The target was a metal-sulfur cluster assembly factor from candidate-phylum bacteria: MEKKTKYNFGEKHLYYKILNRVLDPELGIGVADMGLIYDVKVDKKGFAHVVMTLTSMGCPLAPDIAADIDSIMRTTKGVKDVDIEVVWDPPWTPDKMKPEIKEMLFGC

The starting design was an 83-residue minibinder: SEEEFERRLREEFLRPFEEIKRREEEDPRAAAEALRRMRLRLGEFEGEANEAGAPRIRELAAEFDSERFRLLAEVQARLAAQQ

Co-folded model of the target and the binder:
């Protein structure tokens, strides 16, 4: 058993639509639709912890993505501080994309 | 005071930032994590600062994030090259 933490993020998550306003600068697609956001938790003190990943496949890393996520989370009620953590495991795959977006980009 | 603010900013953030930059090539993943931790400490420091210091802290926070994401792009490139 190697898993100690389970990520939980999807279209029904409270922060999905807000975070999806941050666009991948090359593709113009929301970072949530891209499947780049693995988890968002906000504790009782308003501390937000965002776990995300990056891909080399369709979008080079933009220096401003973390700043944009930080800024947009701070405009959300109840959020006072933000920690953006970038992880590489599990690796991003196209199957993490919203299905409509994956079909648009890859034809399947 | 402004003098104490500048001293703490230099000693607790700017000097460690320069040390992290000197080690980036050896281990960009560790350097990026160190910047993330310093970014969190900078947020705590902002809560202690007055109105005059807040813009300077926000500028430094953006600088930490910019460098961190540059390092994460380097990590991403190295991982891709290993495959």
């Amino acid at each position: 058993m190697e898993k100690k933490t389970k990520y939980n993020f999807g279209e029904k998550h409270l922060y999905y639509k807000i975070l999806n306003r941050v666009l991948d600068p090359e593709l113009g697609i929301g970072v949530a639709d891209m499947g780049l956001i693995y988890d968002v938790k906000v504790d009782k003190k308003g501390f937000a912890h965002v776990v995300m990943t990056l891909t080399s496949m369709g979008c080079p890393l933009a220096p401003d993505i973390a700043a944009d996520i930080d800024s947009i989370m701070r405009t959300t009620k109840g959020v006072k501080d933000v920690d953006i953590e970038v992880v590489w495991d599990p690796p991003w795959t196209p199957d993490k994309m919203k299905p409509e977006i994956k079909e648009m980009l890859f034809g399947c | 005071s402004e003098e104490e603010f500048e001293r703490r900013l230099r000693e607790e953030f700017l000097r460690p930032f320069e040390e992290i930059k000197r080690r980036e090539e050896e281990d960009p993943r560790a350097a990026a994590e160190a910047l993330r931790r310093m970014r969190l400490r900078l947020g705590e420091f902002e809560g202690e600062a007055n109105e005059a210091g807040a813009p300077r802290i926000r500028e430094l926070a953006a600088e930490f994030d910019s460098e961190r994401f540059r390092l994460l792009a380097e990590v991403q490139a190295r991982l891709a090259a290993q495959q």

The target's site had a largely nonpolar side, around Leu54, Pro63, Val86 and Trp88, and a charged side, where Arg74 lay near Asp70 and a strand bearing Asp81, Asp83 and Glu85. The binder met it with its second and third helices. All structures and binding effects described here were computed, not measured.

## Variant 1: position 75

Changing valine 75 to phenylalanine, in the binder's third helix, decreased predicted affinity. Valine had rested against the target's Trp88, whereas the variant could not be placed reliably on the target. The larger ring may have lacked room there.

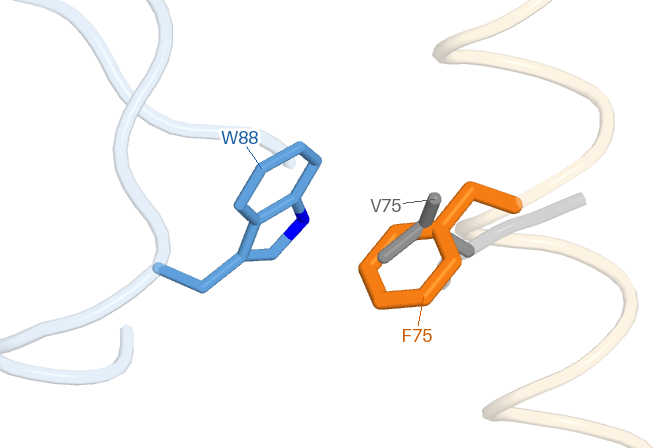
Valine 75 to phenylalanine, with the old side chain in gray, the new one in orange and the target's Trp88 in blue. Only one of the repeated predictions is pictured each time, with dashes for its possible hydrogen bonds; the text goes by what most predictions agree on, which may be fewer bonds.

## Variant 2: position 40

The change of leucine 40 to phenylalanine, in the second helix, came out behind the starting design in the prediction. Leucine had lain against the target's Phe47 and Asp83. No dependable binding arrangement emerged with phenylalanine, suggesting that a rigid ring fitted this spot less well.

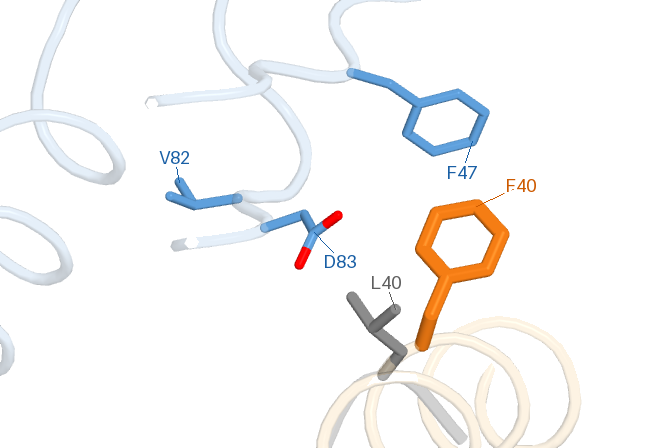
Leucine 40 to phenylalanine, with the target's Phe47, Val82 and Asp83.

## Variant 3: position 61

Changing alanine 61 to lysine, in the third helix, increased predicted affinity. Alanine had made no steady contact, while lysine just reached the target's Asp81. Attraction between opposite charges may have helped even at that distance. This became the best design so far.

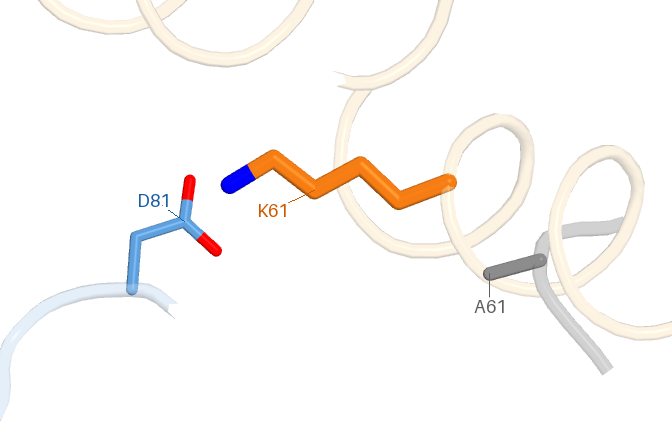
Alanine 61 to lysine, with the target's Asp81.

## Variant 4: position 80

Predicted binding was essentially unchanged on changing alanine 80 to arginine, late in the third helix. Alanine had grazed the target's Ser56 and Gly58, and arginine hydrogen-bonded to the backbone of both. The binder's Gln76 traded its contact with Gly58 for a bond to the target's Cys59 backbone. Exposed hydrogen bonds often merely replace bonds to water, which may explain the outcome. Alanine stayed.

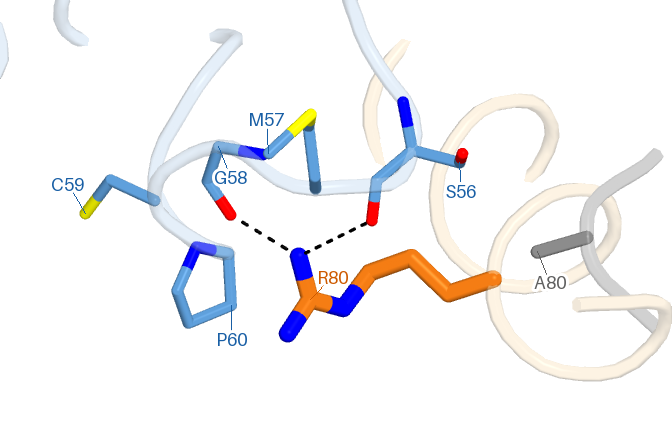
Alanine 80 to arginine, with the target's Ser56 through Pro60.

## Variant 5: position 72

Changing leucine 72 to lysine, in the third helix, greatly reduced predicted binding. Leucine had nestled against the target's Val86 and Trp88, and the variant found no reliable placement. Burying a charge against this nonpolar surface was probably costly.

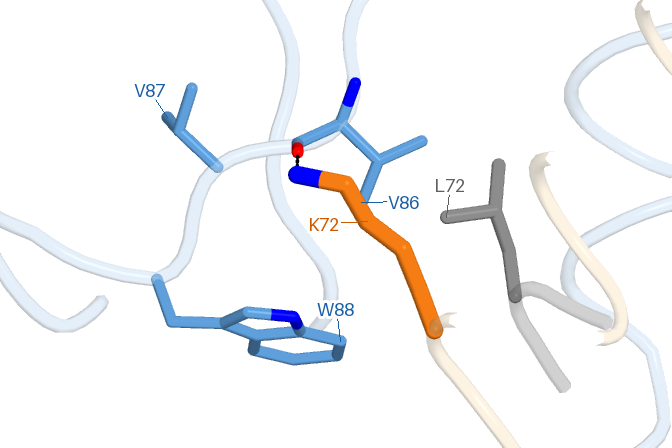
Leucine 72 to lysine, with the target's Val86, Val87 and Trp88.

## Variant 6: positions 39 and 76

Together, arginine 39 to glutamate and glutamine 76 to serine left predicted affinity far lower. In the second helix, Arg39 had formed a salt bridge with the target's Asp81, near its Arg74. In the third, Gln76 had touched the target's Leu54 and Gly58 and bonded to its Thr55 backbone. The variant's bound position was uncertain. Repulsion from Asp81 or serine's short reach could have been responsible, but the two were not separated.

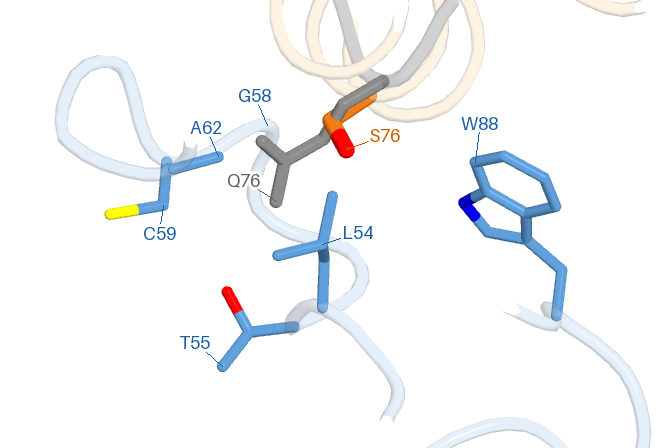
Glutamine 76 to serine, with target residues including Leu54, Thr55 and Gly58.

## Variant 7: position 39

With arginine 39 changed to lysine, the design came out ahead in the prediction, and the change was kept. The salt bridge to the target's Asp81 disappeared, while the positive charge remained near its Arg74. The binder's Glu33 came close to the target's like-charged Glu85, and the binder's Phe69 lost contact with the target's Ala67. These contacts did not explain the gain.

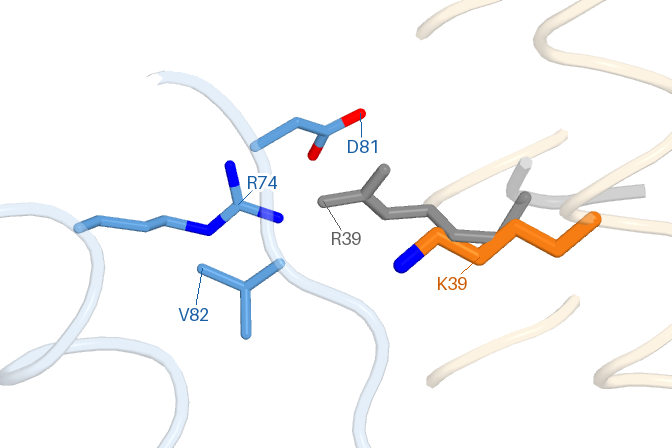
Arginine 39 to lysine, with the target's Arg74, Asp81 and Val82.

## Variant 8: position 72

Changing leucine 72 to tyrosine improved predicted binding. In the best design so far, leucine had touched only the target's Val86; tyrosine reached Trp88 too. The binder's Gln76 gained a hydrogen bond to Trp88, its Leu79 lost contact with that ring, and its Phe69 shifted from the target's Pro63 to Ala67. Unlike lysine, a broad, uncharged ring apparently suited this nonpolar patch. Tyrosine was carried forward.

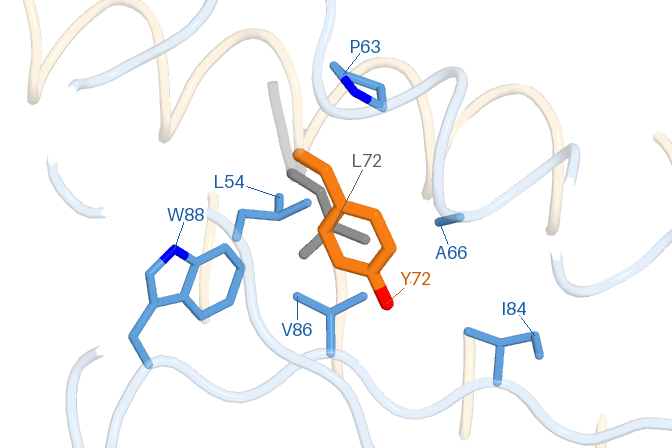
Leucine 72 to tyrosine, with target residues including Ile84, Val86 and Trp88.

## Variant 9: position 45

Predicted affinity decreased on changing phenylalanine 45 to leucine, in the second helix. Neither residue made steady contact with the target, and the binder's Leu79 even regained the target's Trp88. The interface offered no explanation, though phenylalanine may have supported the binder's own fold.

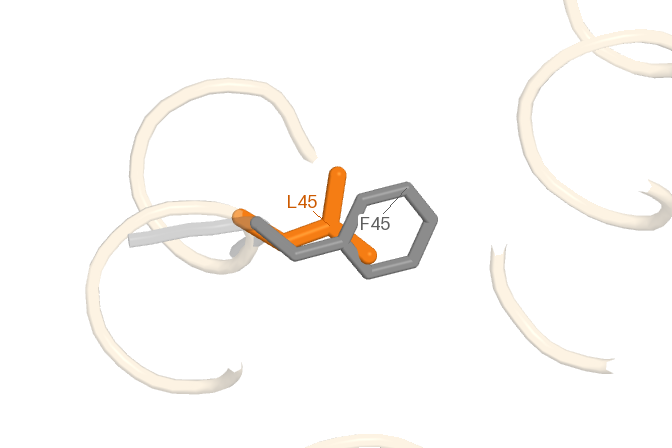
Phenylalanine 45 to leucine, with no target residue near enough to draw.

## Variant 10: position 65

The change of aspartate 65 to lysine, in the third helix, came out far behind in the prediction. Aspartate had sat near the target's like-charged Asp70. Lysine formed a salt bridge with it but approached the target's Arg74, while the binder's Lys39 gained a bond to the target's Val82 backbone. Repulsion from Arg74, already close to Lys39, may have outweighed both new interactions.

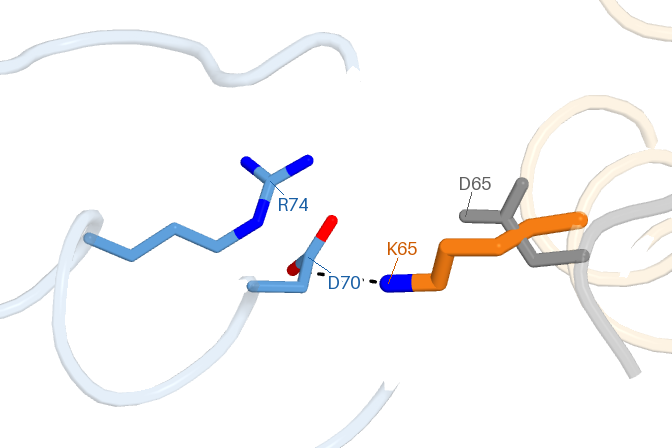
Aspartate 65 to lysine, with the target's Asp70 and Arg74.

## Variant 11: position 77

Changing alanine 77 to arginine, in the third helix, left predicted affinity about level. Alanine had no steady partner, and arginine only brushed the target's Gly58, probably too lightly to matter. The change was not kept.

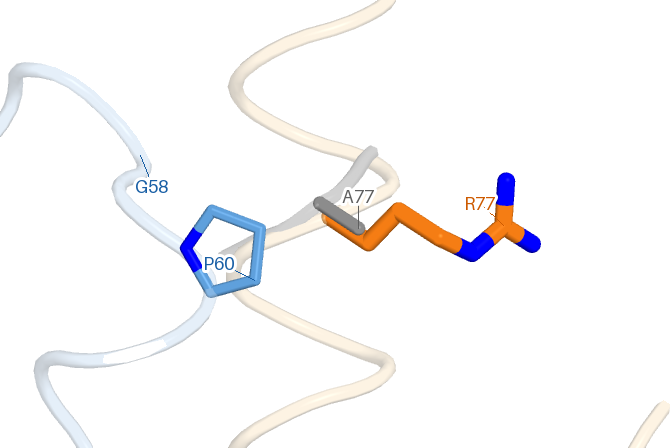
Alanine 77 to arginine, with the target's Gly58 and Pro60.

## Variant 12: position 83

At the binder's tail, changing glutamine 83 to aspartate reduced predicted binding. Glutamine had hydrogen-bonded to the target's Ser56 backbone and leaned on its Met57. Aspartate held neither contact, plausibly because it is shorter and its side chain cannot donate a hydrogen bond.

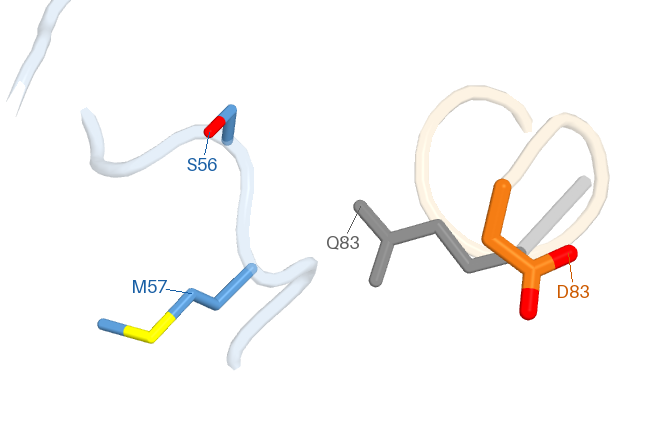
Glutamine 83 to aspartate, with the target's Ser56 and Met57.

## Variant 13: positions 36 and 76

Pairing arginine 36 to tryptophan with glutamine 76 to glutamate decreased predicted affinity sharply. From the second helix, Arg36 had formed salt bridges with the target's Asp83 and Glu85. The binder's Gln76 had bonded to the target's Thr55 backbone and Trp88. No trustworthy complex was obtained. Losing the bridges, placing a charge beside the target's Leu54, or both could have contributed.

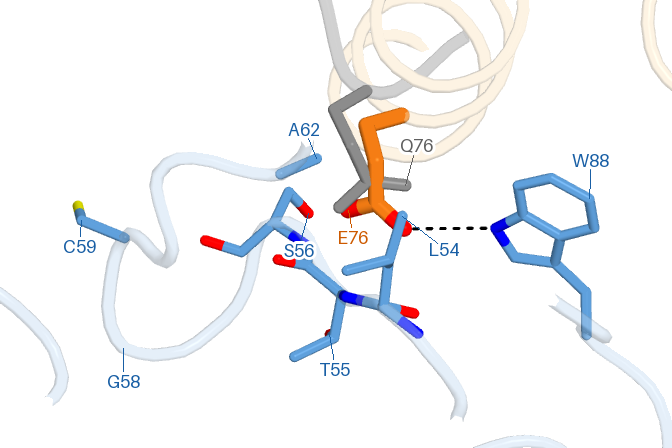
Glutamine 76 to glutamate, with target residues including Leu54, Thr55 and Trp88.

## Variant 14: positions 34 and 68

With alanine 34 changed to arginine and arginine 68 to lysine, predicted affinity was higher, and both changes were kept. Position 34, in the second helix, had no steady target contact before or after. Lys68, in the third, preserved arginine's bond to the target's Ile84 backbone. Elsewhere, the binder's Lys61 and Asp65 gained salt bridges to the target's Asp81 and Arg74, respectively, and its Lys39 bonded to the target's Val82 backbone. Better charge pairing may have helped, but neither change could be credited alone.

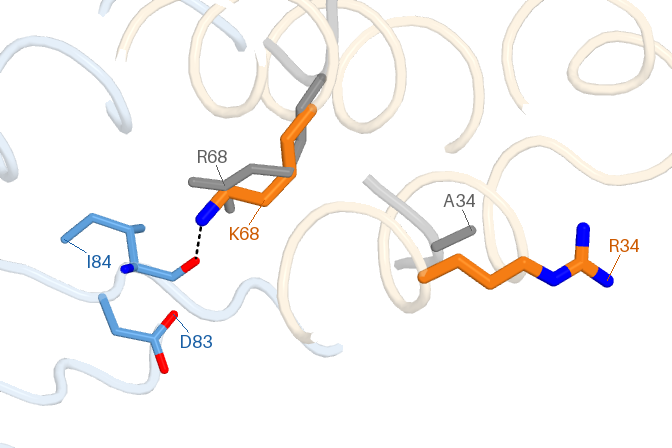
Arginine 68 to lysine and alanine 34 to arginine, with the target's Asp83 and Ile84.

## Variant 15: positions 66 and 79

Changing serine 66 to alanine and leucine 79 to arginine, both in the third helix, left predicted binding much the same. Neither residue at 66 steadily touched the target. Arginine lay against the target's Trp88 as leucine had, perhaps because its long stem and flat tip can also cover a ring. Neither change was retained.

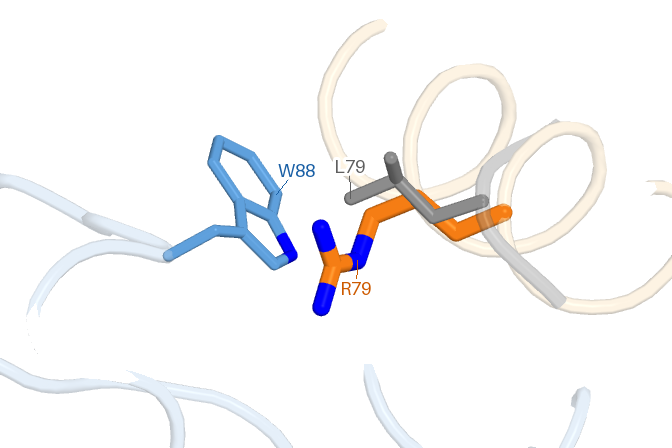
Leucine 79 to arginine, with the target's Trp88.

## Variant 16: position 39

Changing lysine 39 back to arginine increased predicted affinity, and arginine was kept. Still near the target's Arg74, it exchanged lysine's bond to the Val82 backbone for a salt bridge with Asp81. The binder's Tyr72 gained contact with the target's Glu85, and its Gln76 rested against the target's Thr55 instead of hydrogen-bonding to it. Since the opposite change had been favored earlier, the preference probably depended on the intervening changes at 34, 68 or 72.

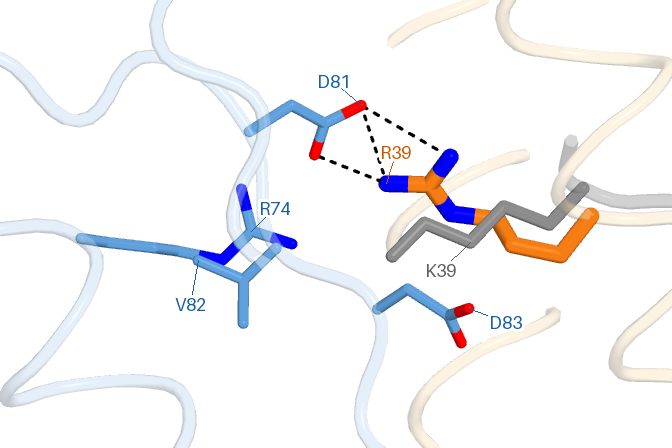
Lysine 39 to arginine, with the target's Arg74, Asp81, Val82 and Asp83.

## The final design

Variant 16 was the best overall: SEEEFERRLREEFLRPFEEIKRREEEDPRAAAERLRRMRLRLGEFEGEANEAGAPRIRELKAEFDSEKFRLYAEVQARLAAQQ

It carried Arg34, Lys61, Lys68 and Tyr72 in place of the starting residues. It came out far ahead of the start in the prediction, with a confidently modelled interface.

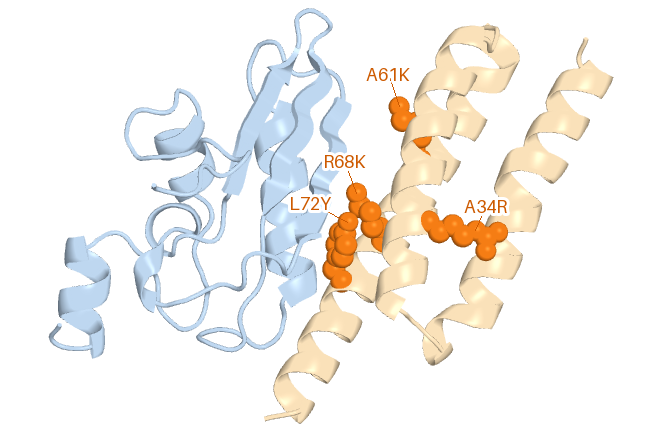
The final complex, with the target pale blue, the binder pale orange and side chains that differ from the start as orange spheres.

On the target's nonpolar side, the predictions favored tyrosine at binder position 72, against the target's Val86 and Trp88, and a compact valine at 75. The binder's Phe69 and Leu79 extended this packing, while neutral glutamines at 76 and 83 suited the neighboring loop, although 76 was never changed alone.

On the charged side, they favored positive binder residues at 36, 39, 61 and 68 facing the acidic strand, aspartate at 65 opposite the target's Arg74, and leucine at 40 against its Phe47.

The predictions argued against phenylalanine at binder positions 40 or 75, leucine at 45, aspartate at 83 and, most strongly among single changes, lysine at 65 or 72. Arginines at the rim, at 77 or 80, added contacts without improving predicted binding.